The binder covered a largely hydrophobic patch on a VOC domain-containing protein. A valine, an aspartate and a tryptophan lay on strands, the loop between them presented methionines, a glycine and a phenylalanine, and a proline-rich loop ran alongside.

Target sequence: MINGISIHSIYVLDQDVALDFYVGKLGFVVTTDVDMGFMRWLTIATPGQPDREILLSLPGPPAISEDAAARVRELVTIGALGATILSTDDCRATYADLAAKGVEFTQEPEDQPYGIDCAFRDPFGNHIRMTQRTDEREVSDEDIARWAPDDSEGSDT

Starting binder, a 65-residue minibinder: SNGPPLTEKEEKEKLRELFEQFANGEIDFWGFIFGALDVFKRNPGDAKKLEEELKMLYEEFKDRL

The binder laid helix 2 across this patch, with helices 1 and 3 also reaching the target. Each variant was made from the incumbent, the best design up to that point, and compared with it. All structures and effects on binding here are a prediction model's presumably reasonable guesses, not measurements.

## Variant 1: F40H

Binder F40, on helix 2, rested against target V34. With F40H, the modelled complex seemed just as tightly bound. Histidine kept the V34 contact, while binder I33 picked up target F38 and binder A36 met target M36. A more polar ring apparently covered the valine well enough. The starting design remained the incumbent.

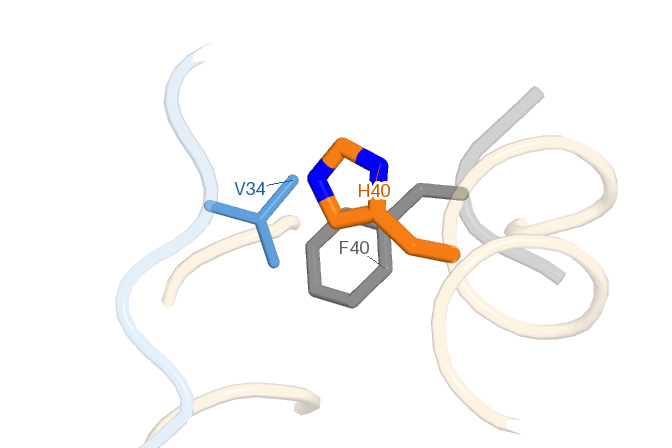
F40H beside target V34, with the old side chain in gray, the new one in orange and the target in blue. In every panel, a dashed line is a polar contact in that particular model; the text goes by what most predictions agree on, which may be fewer bonds.

## Variant 2: F34Y+E51F+Y58H

On helix 2, binder F34 only grazed target W41. On helix 3, E51 lay against target D35 and Y58 against target F38. Placed in the incumbent, F34Y+E51F+Y58H was predicted to be unfavorable to binding and was dropped. The variant could not be positioned reliably on the target, so no contacts explain the loss, and no single substitution can be blamed.

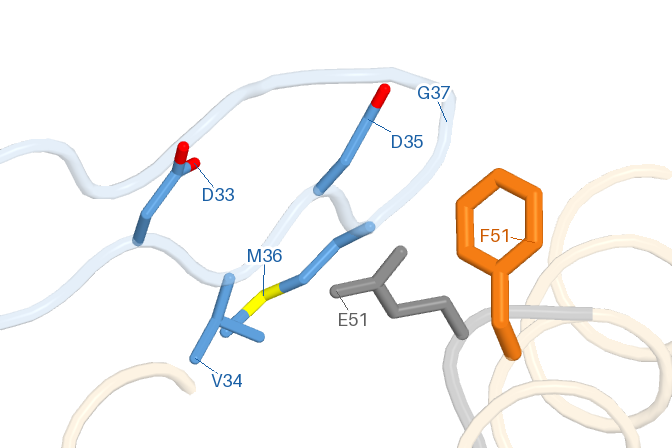
E51F with the target stretch from D33 to G37.

## Variant 3: W30Y+L37N+E51R

Binder W30 touched target W41, its helix 2 neighbor L37 sat among target V34, M36 and W41, and binder E51 met target D35. The binder with W30Y+L37N+E51R was a weaker predicted hit than the incumbent and was set aside. Its binding geometry was uncertain. A polar asparagine would plausibly sit poorly among hydrophobic side chains, but that substitution was not tested alone.

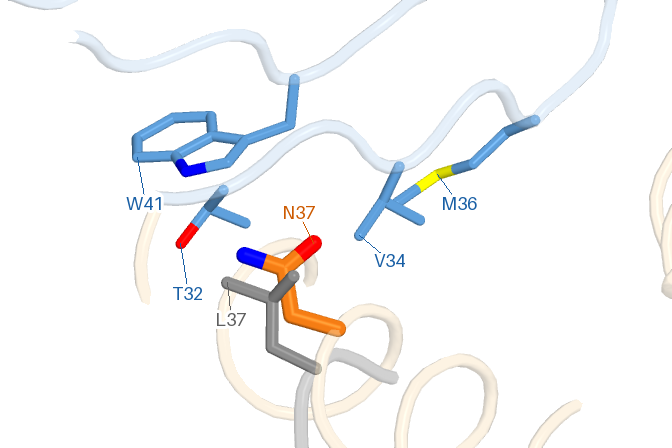
L37N among target T32, V34, M36 and W41.

## Variant 4: K55Y

Binder K55, on helix 3, formed a salt bridge with target D35. With K55Y in place, the target was predicted to be engaged about as well as by the incumbent, which stayed. The tyrosine lay against target G37 and F38 instead. Either the new packing made up for the lost charge pair, or that pair had contributed little.

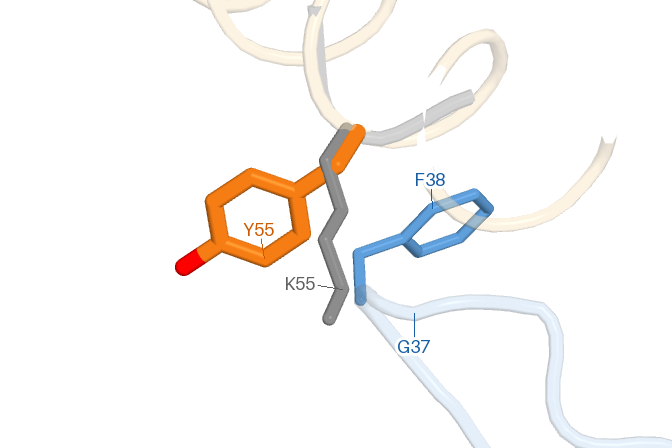
K55Y near target G37 and F38, with the old binder laid onto the new pose.

## Variant 5: F40L

F40L put an aliphatic side chain where the binder's phenylalanine had met target V34. Introduced into the binder, it left the computed affinity about the same and was not kept. Leucine still reached V34, which now also touched binder E51. Covering this valine did not seem to require an aromatic ring.

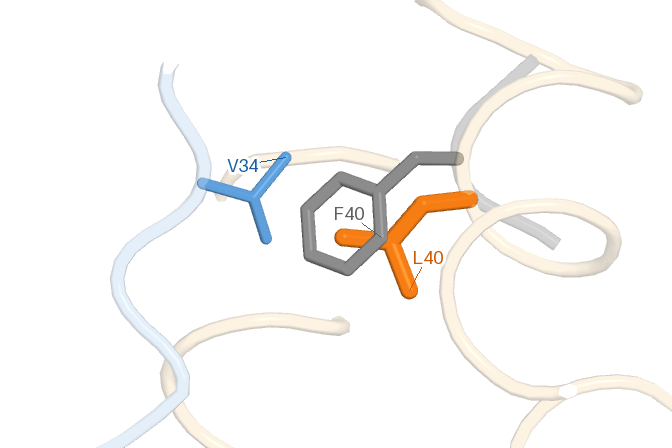
F40L next to target V34.

## Variant 6: F19Y+F22Y+F34K

On helix 1, binder F19 leaned on target F38 and F22 on target P62, while binder F34 skimmed target W41. With F19Y+F22Y+F34K, the predicted complex seemed about as tightly bound, and the incumbent stood. Binder Y19 just brushed target M36 and F38, Y22 scarcely reached target P62, and K34 had no stable partner. That these contacts could loosen without a clear cost suggests they were peripheral.

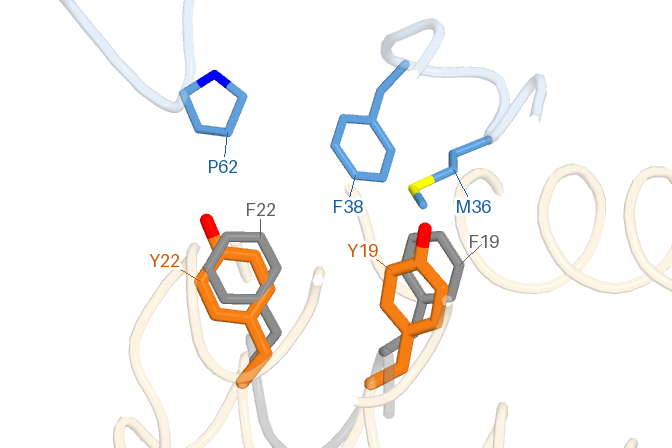
F19Y and F22Y with target M36, F38 and P62.

## Variant 7: F19Y+E51F+Y58Q

Binder F19 and Y58 both contacted target F38, and binder E51 adjoined target D35. In the incumbent, F19Y+E51F+Y58Q appeared unfavorable to predicted binding and was discarded. No dependable pose emerged. F19Y had been tolerated in variant 6, which casts suspicion on the bulky ring at position 51 or the missing ring at 58, without separating the two.

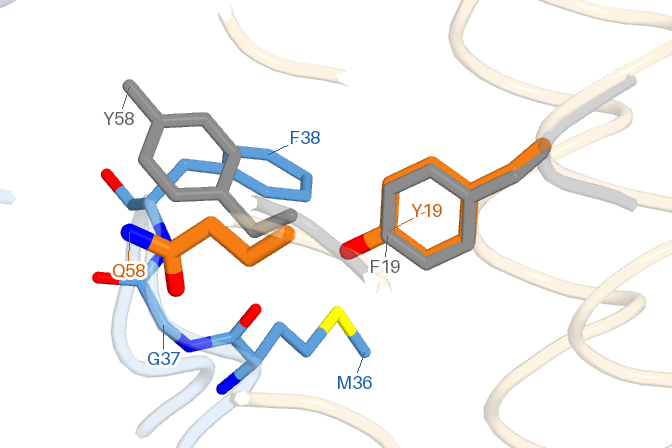
Y58Q and F19Y near target M36, G37 and F38, with the variant laid onto the earlier design's pose.

## Variant 8: K55H

K55H replaced the binder lysine that paired with target D35. This binder was predicted to be a hit comparable to the incumbent and was not adopted. Histidine hydrogen-bonded to D35, including its backbone, and lay against target G37, while binder F22 lost touch with target P62. One polar interaction seems to have stood in for another without net benefit.

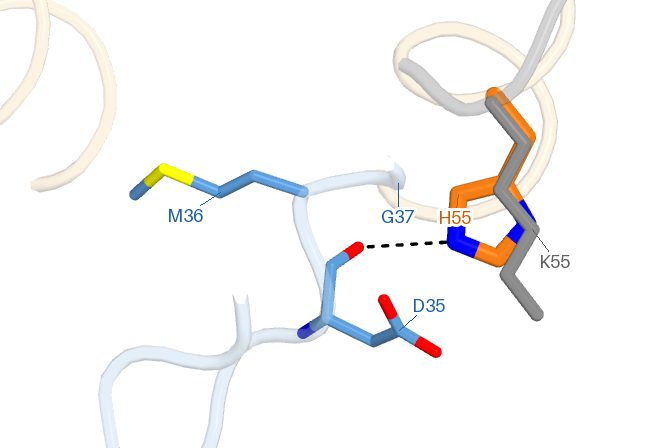
K55H beside target D35, M36 and G37.

## Variant 9: Y58L

Y58L exchanged the binder's helix 3 tyrosine, which rested on target F38, for a smaller hydrophobic residue. With it in place, the modelled engagement of the target was worse, so the incumbent held. The variant had no trustworthy placement to inspect. Still, this lone substitution suggests that hydrophobicity was not enough here, and that F38 called for tyrosine's reach or broad ring. Losing Y58 may also have hurt variants 2 and 7.

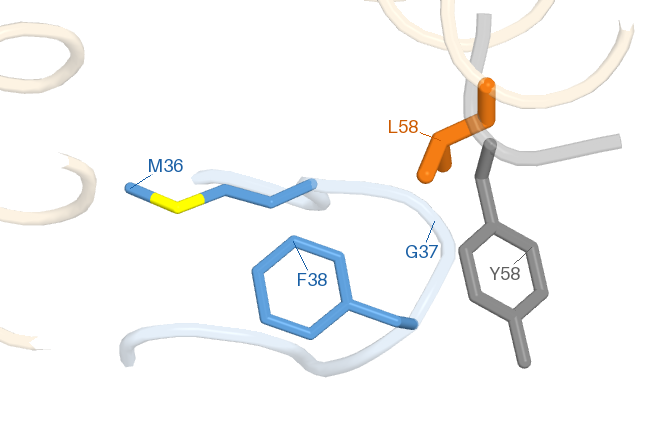
Y58L with target M36, G37 and F38.

## Variant 10: I33V

Binder I33, on helix 2, nestled among target M36, M39 and W41. Introducing I33V conserved the predicted affinity, leaving the incumbent unchanged. Valine, shorter by a carbon, held on to M36 and W41 but no longer reached M39, so that contact was probably a minor one.

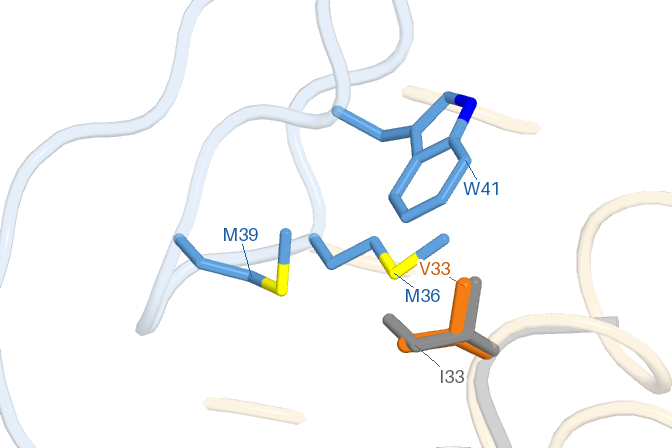
I33V among target M36, M39 and W41.

## Variant 11: F22I

The ring of binder F22 lay on target P62. With F22I, the complex seemed just as tightly bound in the prediction, and the incumbent stayed. Isoleucine made no lasting contact with the target. Aromatic rings often pair well with proline, but as in variant 6, this pairing appeared dispensable.

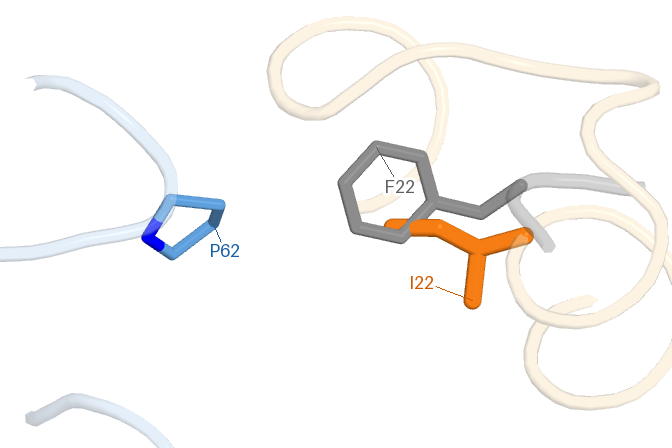
F22I near target P62.

## Variant 12: E51S

Binder E51 sat against target D35, bringing two acidic residues together. Placed in the incumbent, E51S was predicted to be highly favorable to binding, and this variant became the new incumbent.

Serine stayed against D35 and formed hydrogen bonds to the backbone of target D35 and G37. Packing spread elsewhere too, with binder F40 reaching target M36, binder L54 target F38, and binder Y58 target P62. The small hydroxyl side chain probably let helix 3 settle onto the target's backbone while relieving charge repulsion. Phenylalanine and arginine had also removed the negative charge, but both are bulky and came with other substitutions.

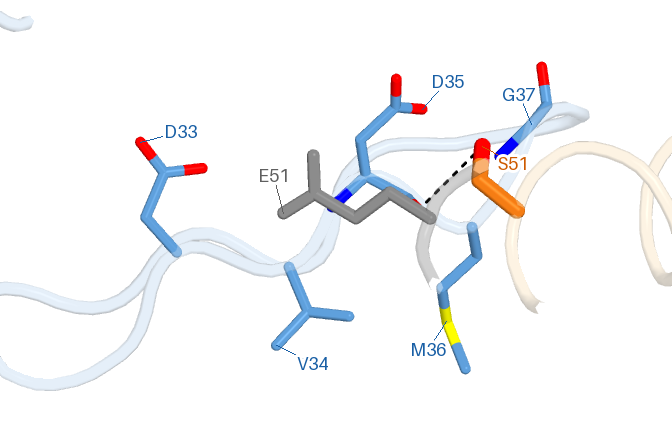
E51S with the target stretch from D33 to G37.

## Variant 13: E11W

Binder E11, on helix 1, had no regular contact with the target. The binder with E11W was a stronger predicted hit and took over as incumbent, carrying S51 along. Tryptophan found no stable partner on the target either, and binder F19 lost its contact with target F38. The contacts do not explain this gain.

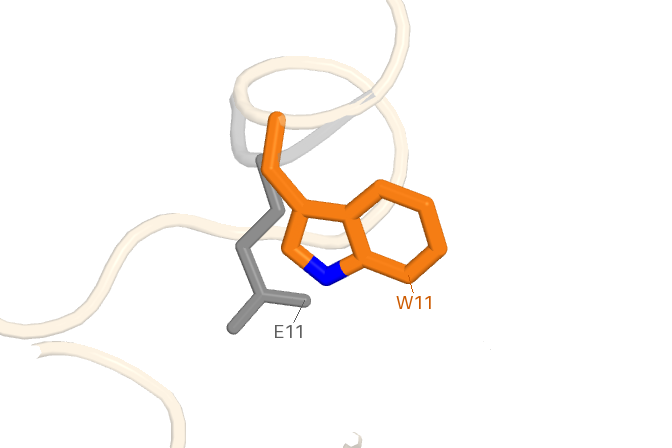
E11W, with no target residue close enough to be drawn.

## Variant 14: W30Y+F32M+A36I

Along the incumbent's helix 2, W30 touched target W41 and L55, F32 lay on target F38, and A36 only just reached target M36. With W30Y+F32M+A36I in place, the target was predicted to be better engaged, and all three substitutions passed into the new incumbent.

Binder Y30 kept target W41, M32 merely grazed target F38, and I36 pressed against target M36 and F38. Binder F19 and I33 also picked up F38. Isoleucine may have filled space that alanine left empty, with flexible methionine making room, but the credit belongs to the set as a whole.

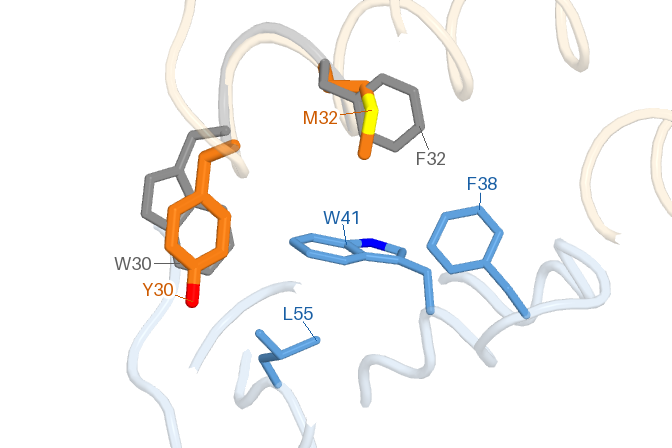
W30Y and F32M with target F38, W41 and L55.

## Variant 15: K55E

By now, binder K55 rested on target G37 and no longer formed a salt bridge. Introducing K55E reversed its charge and gave about the same expected affinity, so lysine stayed. Glutamate lay on G37 too, though binder I33 lost target F38. Together with the tyrosine and histidine variants, this suggests that charge mattered little at this position.

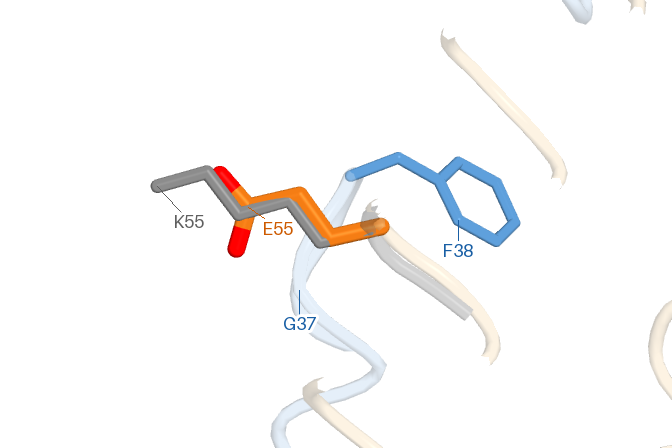
K55E beside target G37 and F38.

## Variant 16: F34L

In the incumbent, binder F34 had come to rest against target W41. With F34L, the computed complex seemed no more or less tightly bound, and the substitution was not kept. Leucine had no persistent target contact. Binder Y30, I33 and L37 presumably covered W41 adequately without it.

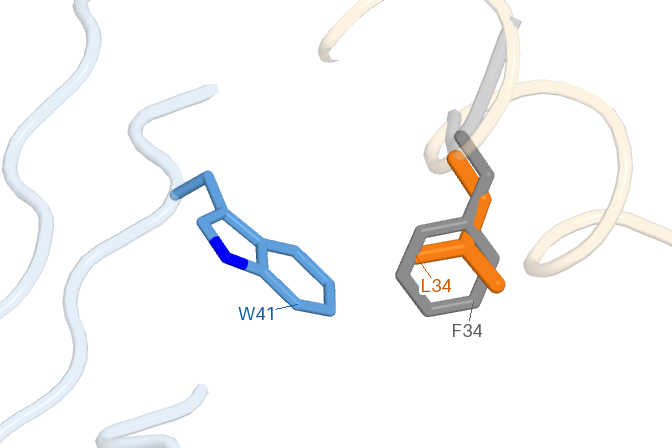
F34L near target W41.

## Variant 17: L37I+F40A+L54V

Binder L37 contacted target V34, M36 and W41, F40 covered target V34 and M36, and L54, on helix 3, met target M36 and F38. Placed in the incumbent, L37I+F40A+L54V was predicted to be strongly unfavorable to binding and was rejected.

Binder I37 lost target V34 and A40 lost target M36, while V54 kept its partners. Binder F19 and I36 came away from target F38, and binder F22 from target P62. New contacts of binder F29 with target F38 and of binder K41 with target T32, including a hydrogen bond, did not compensate. Shrinking and reshaping these side chains together probably loosened the hydrophobic center of the interface, though their separate shares are unknown.

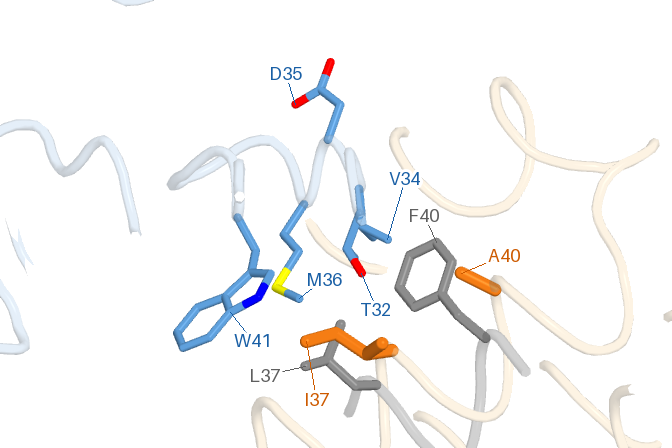
L37I and F40A with target T32, V34, D35, M36 and W41.

## Variant 18: E53K

Binder E53 lay on helix 3 without a consistent target contact. The binder with E53K was a comparable hit in the prediction and did not displace the incumbent. Lysine did not engage the target either, which likely explains why the charge reversal made little difference.

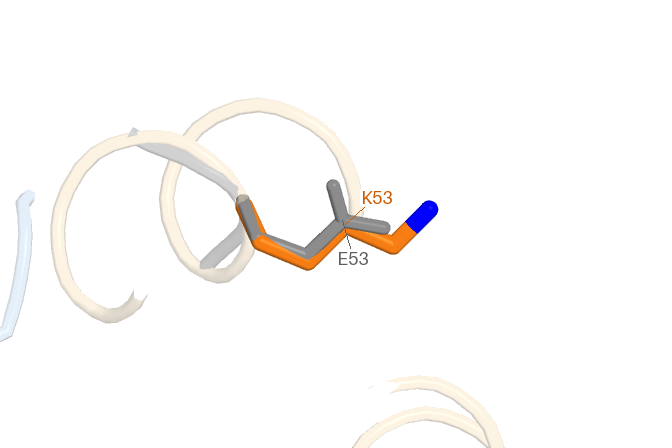
E53K, with no target residue near enough to be shown.

## The final design

The best design was variant 14, which carried E11W+W30Y+F32M+A36I+E51S. It was predicted to bind far better than the start, and its interface was modelled with confidence.

Final sequence: SNGPPLTEKEWKEKLRELFEQFANGEIDFYGMIFGILDVFKRNPGDAKKLSEELKMLYEEFKDRL

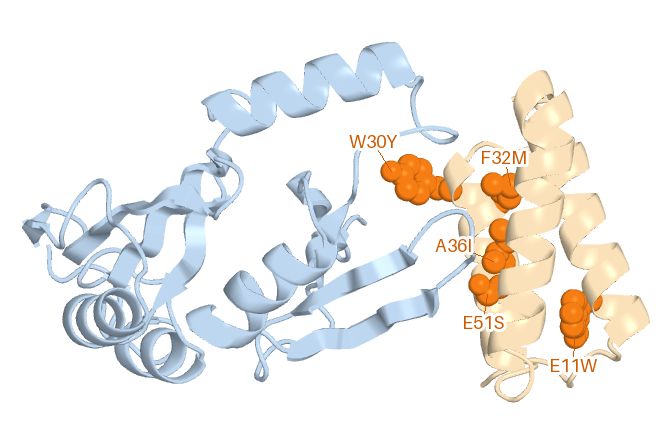
The whole final complex, with the target in pale blue, the binder in pale orange and the side chains that differ from the start as orange spheres.

## What this target wants from a binder

The predictions favored close hydrophobic cover of target V34, M36, F38 and W41. Binder I33, I36, L37, F40 and L54 supplied most of it, with Y30 beside target W41 and F29 against target M39, P62 and A63. Modest single changes at binder positions 33 and 40 were tolerated, and isoleucine at 36 was favored as part of a set with Y30 and M32.

On helix 3, the predictions favored a small hydrogen-bonding residue at position 51, where serine met the backbone of target D35 and G37, and tyrosine at 58, against target F38 and P62. Binder positions 22, 34, 53 and 55 were permissive, and tryptophan at 11 helped for no visible reason.

The predictions argued against a long acidic side chain at binder position 51 next to target D35, against replacing binder Y58, and against shrinking or reshaping binder L37, F40 and L54 together.